# A nanobody against a Subtercola PilZ domain-containing protein

The nanobody covers a patch of strands and loops on a PilZ domain-containing protein from Subtercola. This surface combines hydrophobic side chains, exposed backbone, two arginines and an aspartate. Every structure and binding outcome here comes from computation, not experiment.

Target sequence: MLARRTSAPPSSLRPMPPPAPTSNPDAEPAYAVPLRVDRGAAPVYRIINVGHEPLDGLTFSLIGSGVMQTGSPRRLDVGGTLDVIIRGEDLARRSVLVVRWFRPSGDEYLWRVSF

Starting nanobody: EVKLVESGGGLVQPGGSLRLSCAASGSLSSFVLAGWYRQTPGKQRDLVADITINGNTIYGDSVKGRFTISRDNTKNTVYLQMNSLKPEDTAVYYCYGVDHDNLEYWGQGTQVTVSS

Predicted structure:
Amino acid sequence: MLARRTSAPPSSLRPMPPPAPTSNPDAEPAYAVPLRVDRGAAPVYRIINVGHEPLDGLTFSLIGSGVMQTGSPRRLDVGGTLDVIIRGEDLARRSVLVVRWFRPSGDEYLWRVSF
Amino acid sequence: EVKLVESGGGLVQPGGSLRLSCAASGSLSSFVLAGWYRQTPGKQRDLVADITINGNTIYGDSVKGRFTISRDNTKNTVYLQMNSLKPEDTAVYYCYGVDHDNLEYWGQGTQVTVSS
């Protein structure tokens, strides 16, 4: 799974793509999502930092049906966990969890997680 | 190149106990997360328990209070103590680990059968 950088250069205009295979920030998309979601104790979903670096500014948004409790810690060190409580019917079909975080570099990432 | 090898499965009567072991061929500390899933034929794997490198644990609802996961980094082994076993605990139990690159490693599985 790969995280998508939100501060990447926009393709704001209709464009002609940049062309050639050159060095491009997007050519380094190998930033794997450093988070896992343990779903086995629903309605408690445990988020685990399985990467190499601390993550900051963690926030969660629920899109679709269901209710999510707020108040989770905003920083997650390597090997650290946090719990998100999400209740609803058929979350796997009706809902998406969006996770946002910042790397120590300051770059912002979003990850859409299906249940 | 890390390998996970389960042991300790077998046949046990209802109410009995088993301890599963999962030995890592390399350093267990290379896994941020390690644990156990189980699977019955025709069904998807269910989380049984896992434990992080920091010692945080989570259990599936059906095993909470009966099973205990632990890790021993000096023996490079993850243990699952299974008490008060029930026929519905019958399954193949798979050890798994997740490294710092979020890569998953799985053992071959060990059969646990709870039957009179």
């Amino acid at each position: 799974m790969l995280a998508r950088r939100t501060s990447a250069p926009p393709s704001s205009l209709r464009p002609m793509p940049p062309p050639a295979p050159t060095s491009n920030p997007d050519a380094e998309p190998a930033y794997a999502v450093p988070l896992r979601v343990d779903r086995g104790a629903a309605p408690v979903y445990r988020i685990i930092n399985v990467g190499h670096e601390p993550l900051d500014g963690l926030t969660f948004s629920l899109i679709g049906s269901g209710v999510m409790q707020t108040g989770s810690p905003r920083r997650l060190d390597v090997g650290g966990t946090l719990d998100v409580i999400i209740r609803g019917e058929d979350l796997a079909r009706r809902s998406v969890l969006v996770v946002r975080w910042f790397r120590p570099s300051g770059d912002e990432y979003l990850w859409r997680v299906s249940f | 190149e890390v390998k996970l090898v389960e042991s300790g499965g077998g046949l046990v009567q209802p109410g009995g106990s088993l301890r599963l072991s999962c030995a890592a061929s390399g350093s267990l500390s290379s896994f941020v997360l390690a644990g156990w899933y189980r699977q019955t034929p025709g069904k998807q794997r269910d989380l049984v328990a896992d434990i992080t490198i920091n010692g945080n644990t989570i259990y599936g609802d059906s095993v909470k209070g009966r099973f205990t996961i632990s890790r021993d980094n000096t023996k490079n082994t993850v243990y699952l103590q299974m008490n008060s076993l029930k026929p519905e605990d019958t399954a193949v139990y798979y050890c798994y680990g997740v490294d710092h690159d979020n890569l998953e490693y799985w053992g071959q599985g060990t059969q646990v059968t709870v039957s009179s």

Numbering is sequential along each chain, not by an antibody scheme. Each step alters the working design, the best so far. Changed residues always belong to the nanobody, and their contact partners to the target.

## 1. Tyr96Glu, Asp101Glu, Asn102Lys

In CDR3, Tyr96 grazes Arg36, Asp101 hydrogen-bonds to His52, and Asn102 bonds to the Val33 backbone while resting on Val50. Predicted affinity is lower. The variant cannot be placed reliably, but lysine may be a poor substitute for the amide at 102.

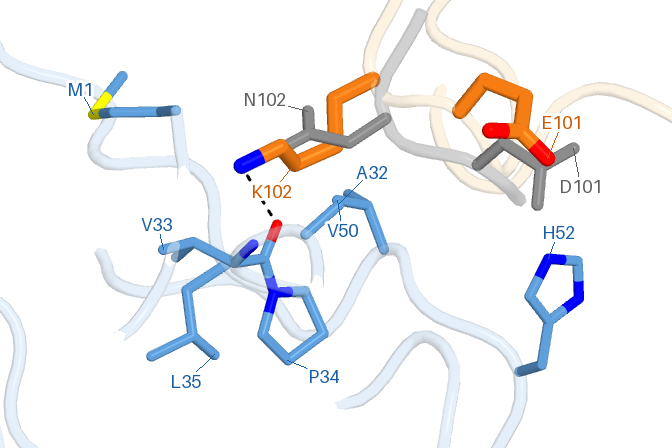
Asn102Lys and Asp101Glu near target Val33, Val50 and His52, with old side chains gray, new ones orange and target residues blue. Each close-up shows one of several predicted models, with close polar atoms joined by dashes; some don't hold up in repeat predictions, and the text doesn't count them.

## 2. Val32Leu, Asp50His, Asp101Thr

Val32 in CDR1 touches Val50, Asp50 in CDR2 lies near the like-charged Asp38, and Asp101 bonds to His52. The combination underperforms in silico. Its position is uncertain, and any relief of charge repulsion seems insufficient.

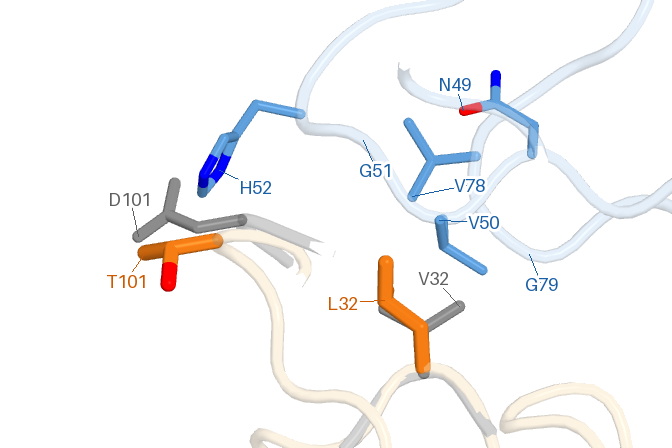
Val32Leu and Asp101Thr, overlaid on the earlier pose near target Val50 and His52.

## 3. Asn54Thr, Thr57Tyr, His100Tyr

Asn54 hydrogen-bonds to the Gly79 backbone, Thr57's backbone to Arg46, and His100 to Gly51 and His52. Predicted affinity falls. No dependable arrangement emerges, perhaps because bonds to two target loops are disturbed together.

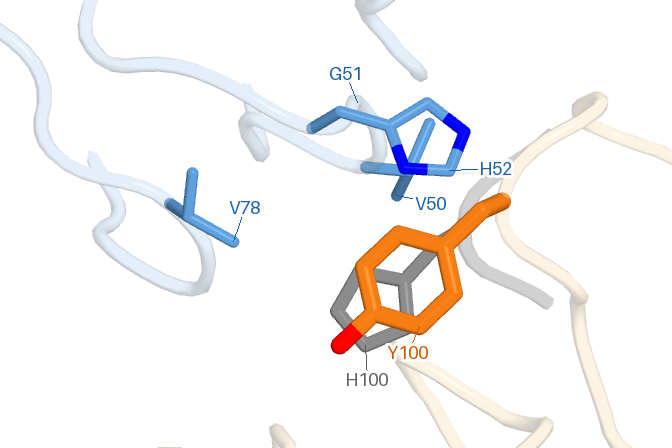
His100Tyr beside target Gly51 and His52.

## 4. His100Leu, Glu104Trp

His100 engages Gly51 and His52, while Glu104 forms a salt bridge with Arg36. In silico, this pair underperforms. The geometry is unresolved, though neither hydrophobic replacement is likely to reproduce those polar interactions.

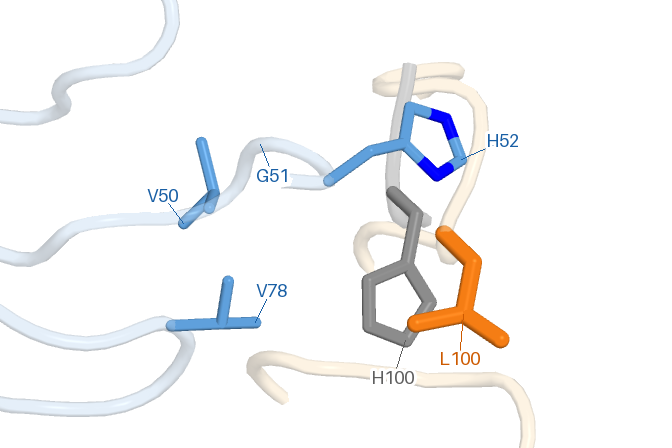
His100Leu, overlaid on the earlier pose near target Gly51 and His52.

## 5. Leu33Glu

Leu33 in CDR1 rests against Ile48. Predicted affinity is lower, so the starting sequence remains the working design. No trustworthy placement is found; a charge probably sits poorly against the hydrophobic isoleucine.

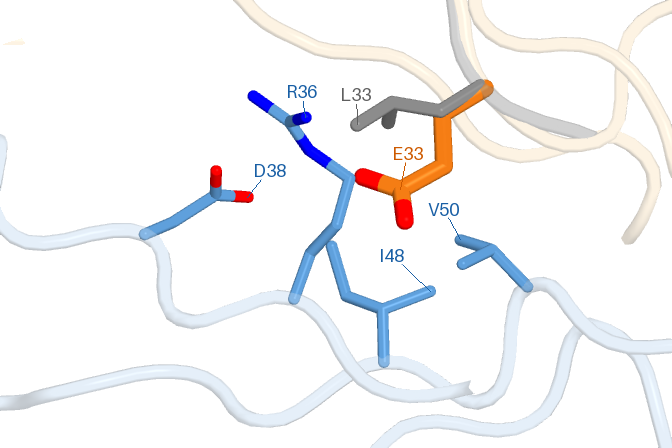
Leu33Glu, overlaid on the earlier pose near target Asp38 and Ile48.

## 6. Val32Pro

Val32 lies against Val50. The change outperforms in silico and is carried forward. Proline keeps that contact, while nanobody Leu33 reaches Val50, Thr52 settles against Gly79, and Asn56 bonds to the Gly79 backbone. Proline restricts backbone motion and may hold CDR1 in a shape that seats its neighbours better.

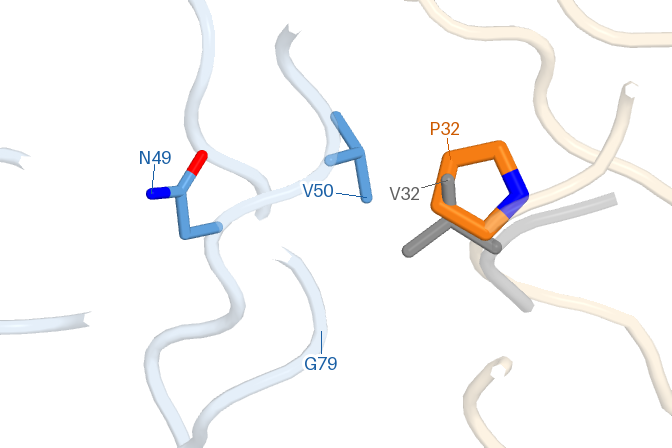
Val32Pro near target Val50 and Gly79.

## 7. Thr52Asn, Asn102Arg, Glu104Asp

Thr52 bonds to the Gly79 backbone, Asn102 to Arg36 and the Val33 and Leu35 backbones, and Glu104 pairs with Arg36. Predicted affinity is much lower. The new contacts are unknown, but arginine could repel Arg36 while the shorter aspartate struggles to reach it.

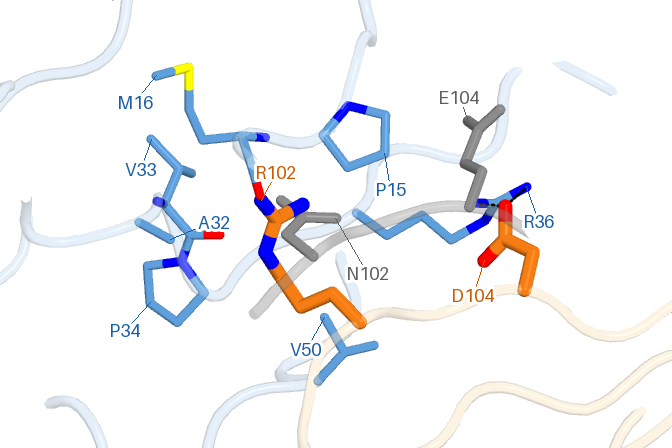
Asn102Arg and Glu104Asp near target Val33 and Arg36.

## 8. Leu33Ile, Glu104Gly

Leu33 touches Ile48 and Val50, and Glu104 holds Arg36. The variant underperforms heavily in silico. It has no settled placement, and losing the salt bridge is a plausible cause.

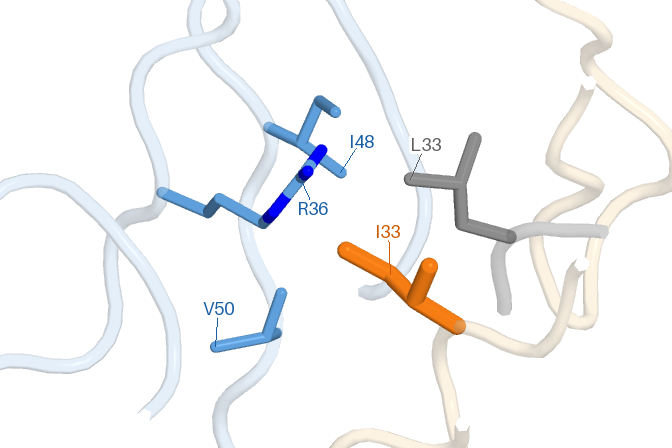
Leu33Ile near target Ile48 and Val50.

## 9. Pro32Val, Ala34Val

Pro32 contacts Val50; Ala34 has no steady partner. Predicted affinity drops. Val32 still meets Val50, Val34 finds no partner, and nanobody Asp50 gains a salt bridge with Arg46. However, Leu33 loses Val50, and Asn56 loses Gly79 and Thr81. This partly undoes step 6, consistent with proline shaping the loop.

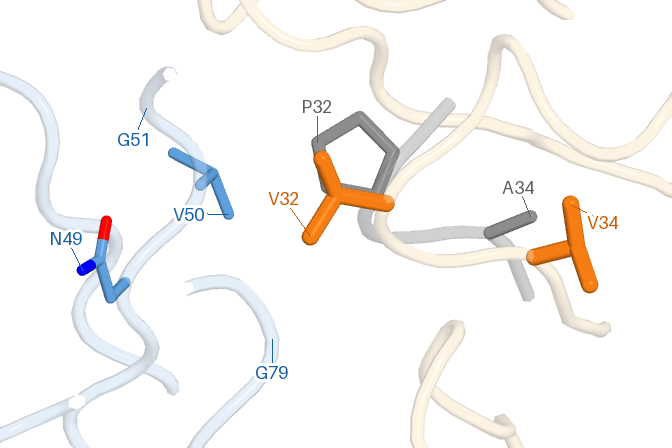
Pro32Val and Ala34Val with target Val50 and Gly79.

## 10. Ile58Ser, Asp101Asn

Ile58 in CDR2 lies across Asp38, Arg46 and Ile48, while Asp101 now only brushes Ala32 and His52. Predicted affinity is much higher, and both changes join the working design.

Ser58 touches just Arg46, and Asn101 remains peripheral. Target Arg46 loses its bond to the nanobody's Thr57 backbone but gains a salt bridge with Asp50. A smaller, polar residue at 58 may let these charges meet, although removing the charge at 101 could also contribute.

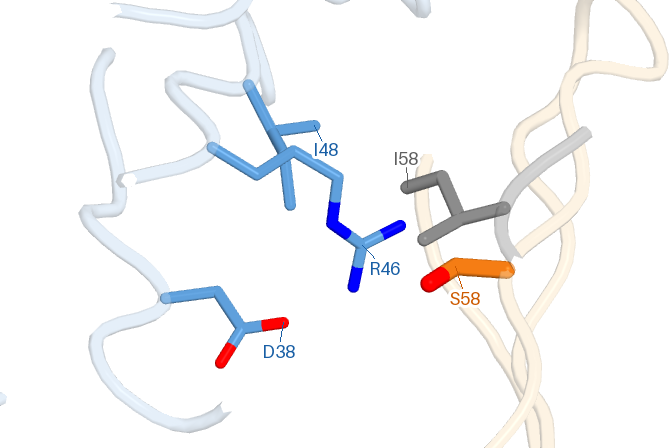
Ile58Ser near target Asp38, Arg46 and Ile48.

## 11. His100Arg, Asn102Gly

His100 bonds to the Gly51 backbone, and Asn102 to Val33, Leu35 and Arg36. This pair underperforms by a wide margin in silico. The complex is poorly defined, possibly because glycine has no side chain to sustain the asparagine's network.

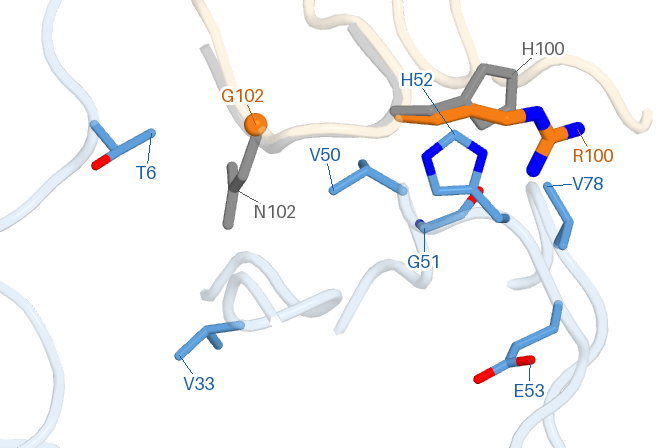
Asn102Gly and His100Arg, overlaid on the earlier pose near target Val33, Gly51 and His52.

## 12. Phe31Leu, Asn54Ala, Ser58Thr

Phe31 makes no lasting contact, Asn54 bonds to the Val78 backbone and touches Gly79, and Ser58 meets Arg46. Predicted affinity rises, and all three changes are kept.

Leu31 still lacks a partner, Ala54 retains only Gly79, and Thr58 adds a hydrogen bond to Arg46. Elsewhere, nanobody Val98 loses Val50 and Asn102 loses its Val33 bond. The new bond at 58 may outweigh these losses, but no variant isolates it.

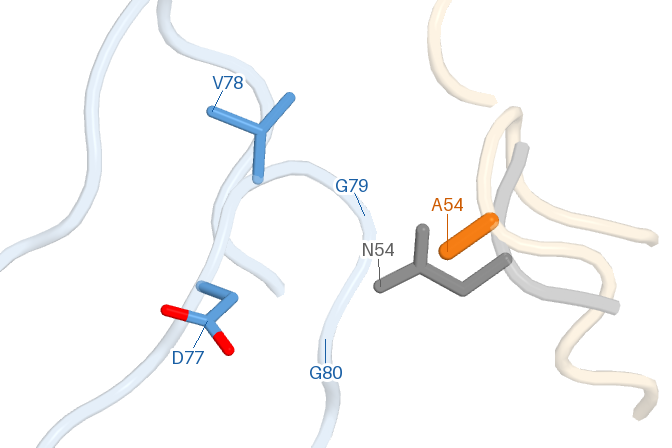
Asn54Ala beside target Val78 and Gly79.

## 13. Ala54Val, Asn56Ser, Asp99Lys

Ala54 rests on Gly79, Asn56 bonds to that glycine's backbone, and Asp99 skims Val50. The result is a far lower predicted affinity. Val54 keeps its contact, but Ser56 only grazes Gly79 and Thr81, and Lys99 has no steady partner. Nanobody Asn102 trades its Arg36 bond for one to Val33. Serine may be too short to replace asparagine here.

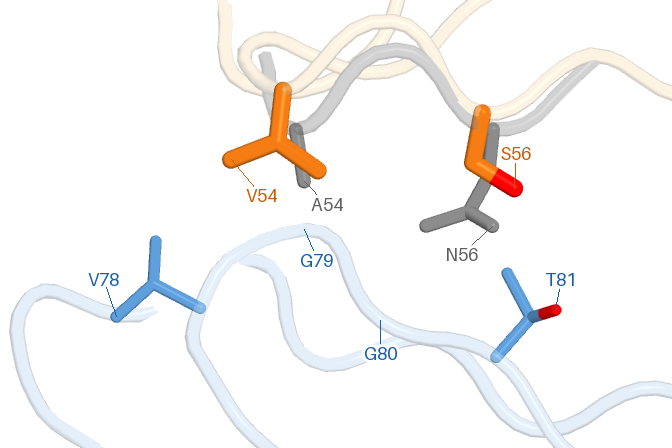
Ala54Val and Asn56Ser near target Gly79 and Thr81.

## 14. Asp50Thr, Tyr96Lys

Asp50 pairs with Arg46 close to Asp38; Tyr96 now has no stable contact. In silico, the variant underperforms markedly. Thr50 loses the salt bridge, and Lys96 puts positive charge near Arg36. These costs probably exceed the contacts regained by nanobody Leu33, Asn56 and Thr57.

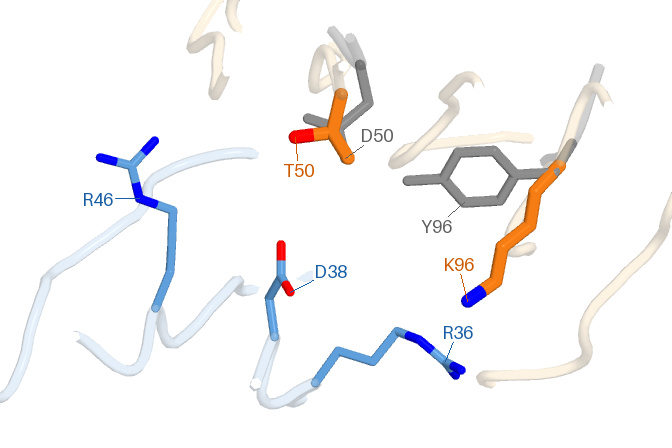
Asp50Thr and Tyr96Lys with target Arg36, Asp38 and Arg46.

## 15. Thr52Trp, His100Ser, Asn102Met

All three original residues bond to target backbone: Thr52 at Gly79, His100 at Val50 and Gly51, and Asn102 at Leu35. Predicted affinity falls sharply. No convincing fit emerges; lost hydrogen bonds and tryptophan's bulk are both possible causes.

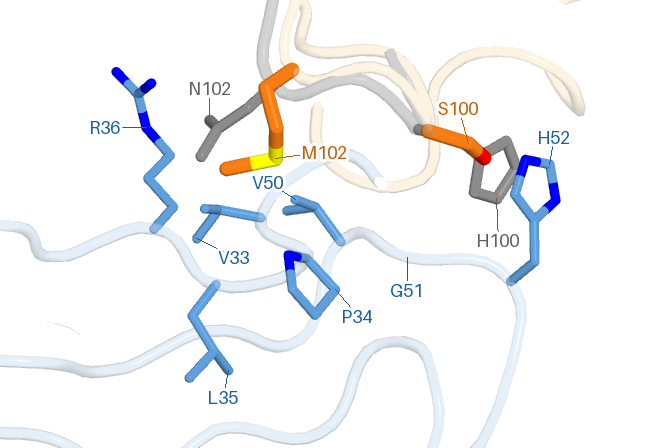
Asn102Met and His100Ser, overlaid on the earlier pose near target Leu35, Val50 and Gly51.

## 16. Thr58Arg, Val98Thr

Thr58 bonds to Arg46, and Val98 leans on Arg36. The pair underperforms the working design in silico. Arg58 forms a salt bridge with Asp38 but sits near the positive Arg46. Thr98 scarcely reaches Arg36, and nanobody Glu104 loses its packing there, though Asn56 gains Thr81. Repulsion and looser packing may outweigh the new bridge.

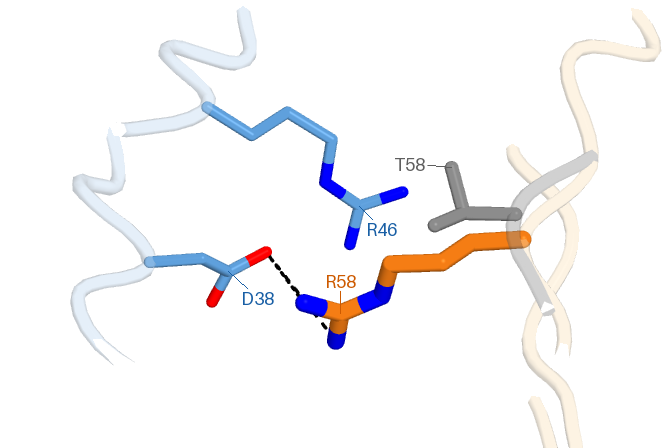
Thr58Arg near target Asp38 and Arg46.

## 17. Ala54Thr, Asp99Ile, His100Leu

Ala54 touches Gly79, Asp99 brushes Val50, and His100 bonds to the Val50 and Gly51 backbones. Predicted affinity is far lower. The orientation is uncertain, but leucine's inability to make side-chain hydrogen bonds may matter, as in step 4.

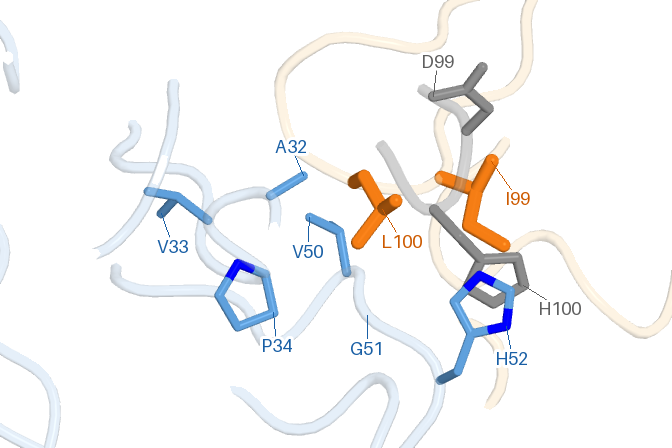
His100Leu and Asp99Ile near target Val50, Gly51 and His52.

## 18. Asp50Gln, Asp99Met, Glu104Ser

Asp50 and Glu104 pair with Arg46 and Arg36 respectively, while Asp99 skims Val50. These changes underperform greatly in silico. No reliable complex results, plausibly because both target arginines lose their acidic partners.

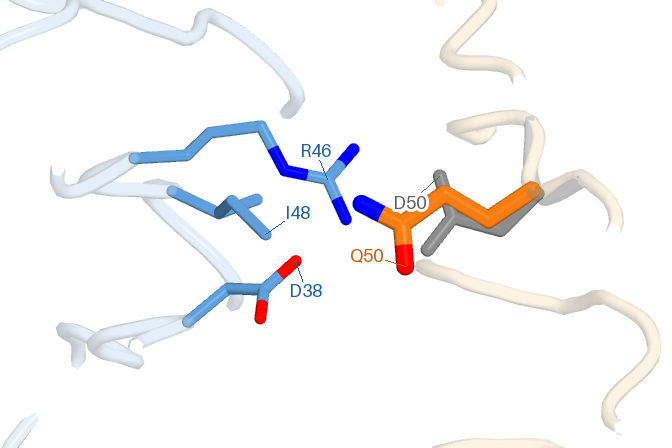
Asp50Gln, overlaid on the earlier pose near target Asp38 and Arg46.

## The final design and what the target wants

The best design comes from step 12. It carries Phe31Leu, Val32Pro, Asn54Ala, Ile58Thr and Asp101Asn, and its predicted affinity is much higher than the starting nanobody's, with a confidently modelled interface.

Final nanobody: EVKLVESGGGLVQPGGSLRLSCAASGSLSSLPLAGWYRQTPGKQRDLVADITIAGNTTYGDSVKGRFTISRDNTKNTVYLQMNSLKPEDTAVYYCYGVDHNNLEYWGQGTQVTVSS

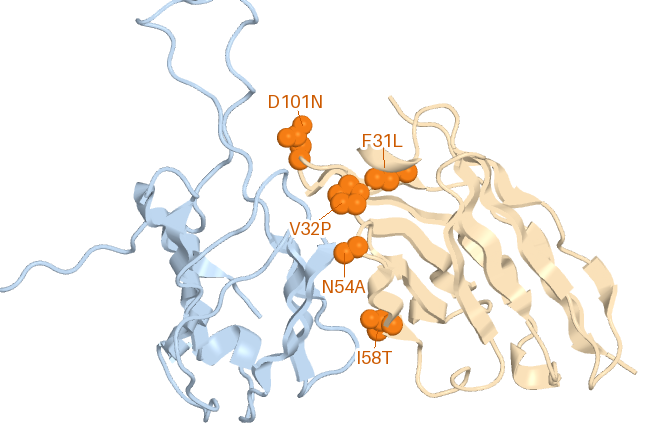
The final complex, with the target pale blue, the nanobody pale orange and side chains that differ from the start as orange spheres.

The predictions favor an acidic partner for each of the two target arginines: nanobody Asp50 for Arg46, and Glu104 for Arg36, with Val98 packed alongside. They also favor polar side chains that reach exposed target backbone, with Thr52 and Asn56 at Gly79, His100 at Val50 and Gly51, and Asn102 at Leu35. A small hydroxyl-bearing residue appears to suit position 58, and alanine suffices at 54. Proline at 32, against target Val50, is the only gain shown by a single change.

The same predictions argue against glutamate at nanobody position 33, positive charge near the target arginines, and replacing His100, Asn102 or either salt-bridging acid. Apart from Leu33Glu, these warnings come from grouped changes, so each residue's share remains an inference.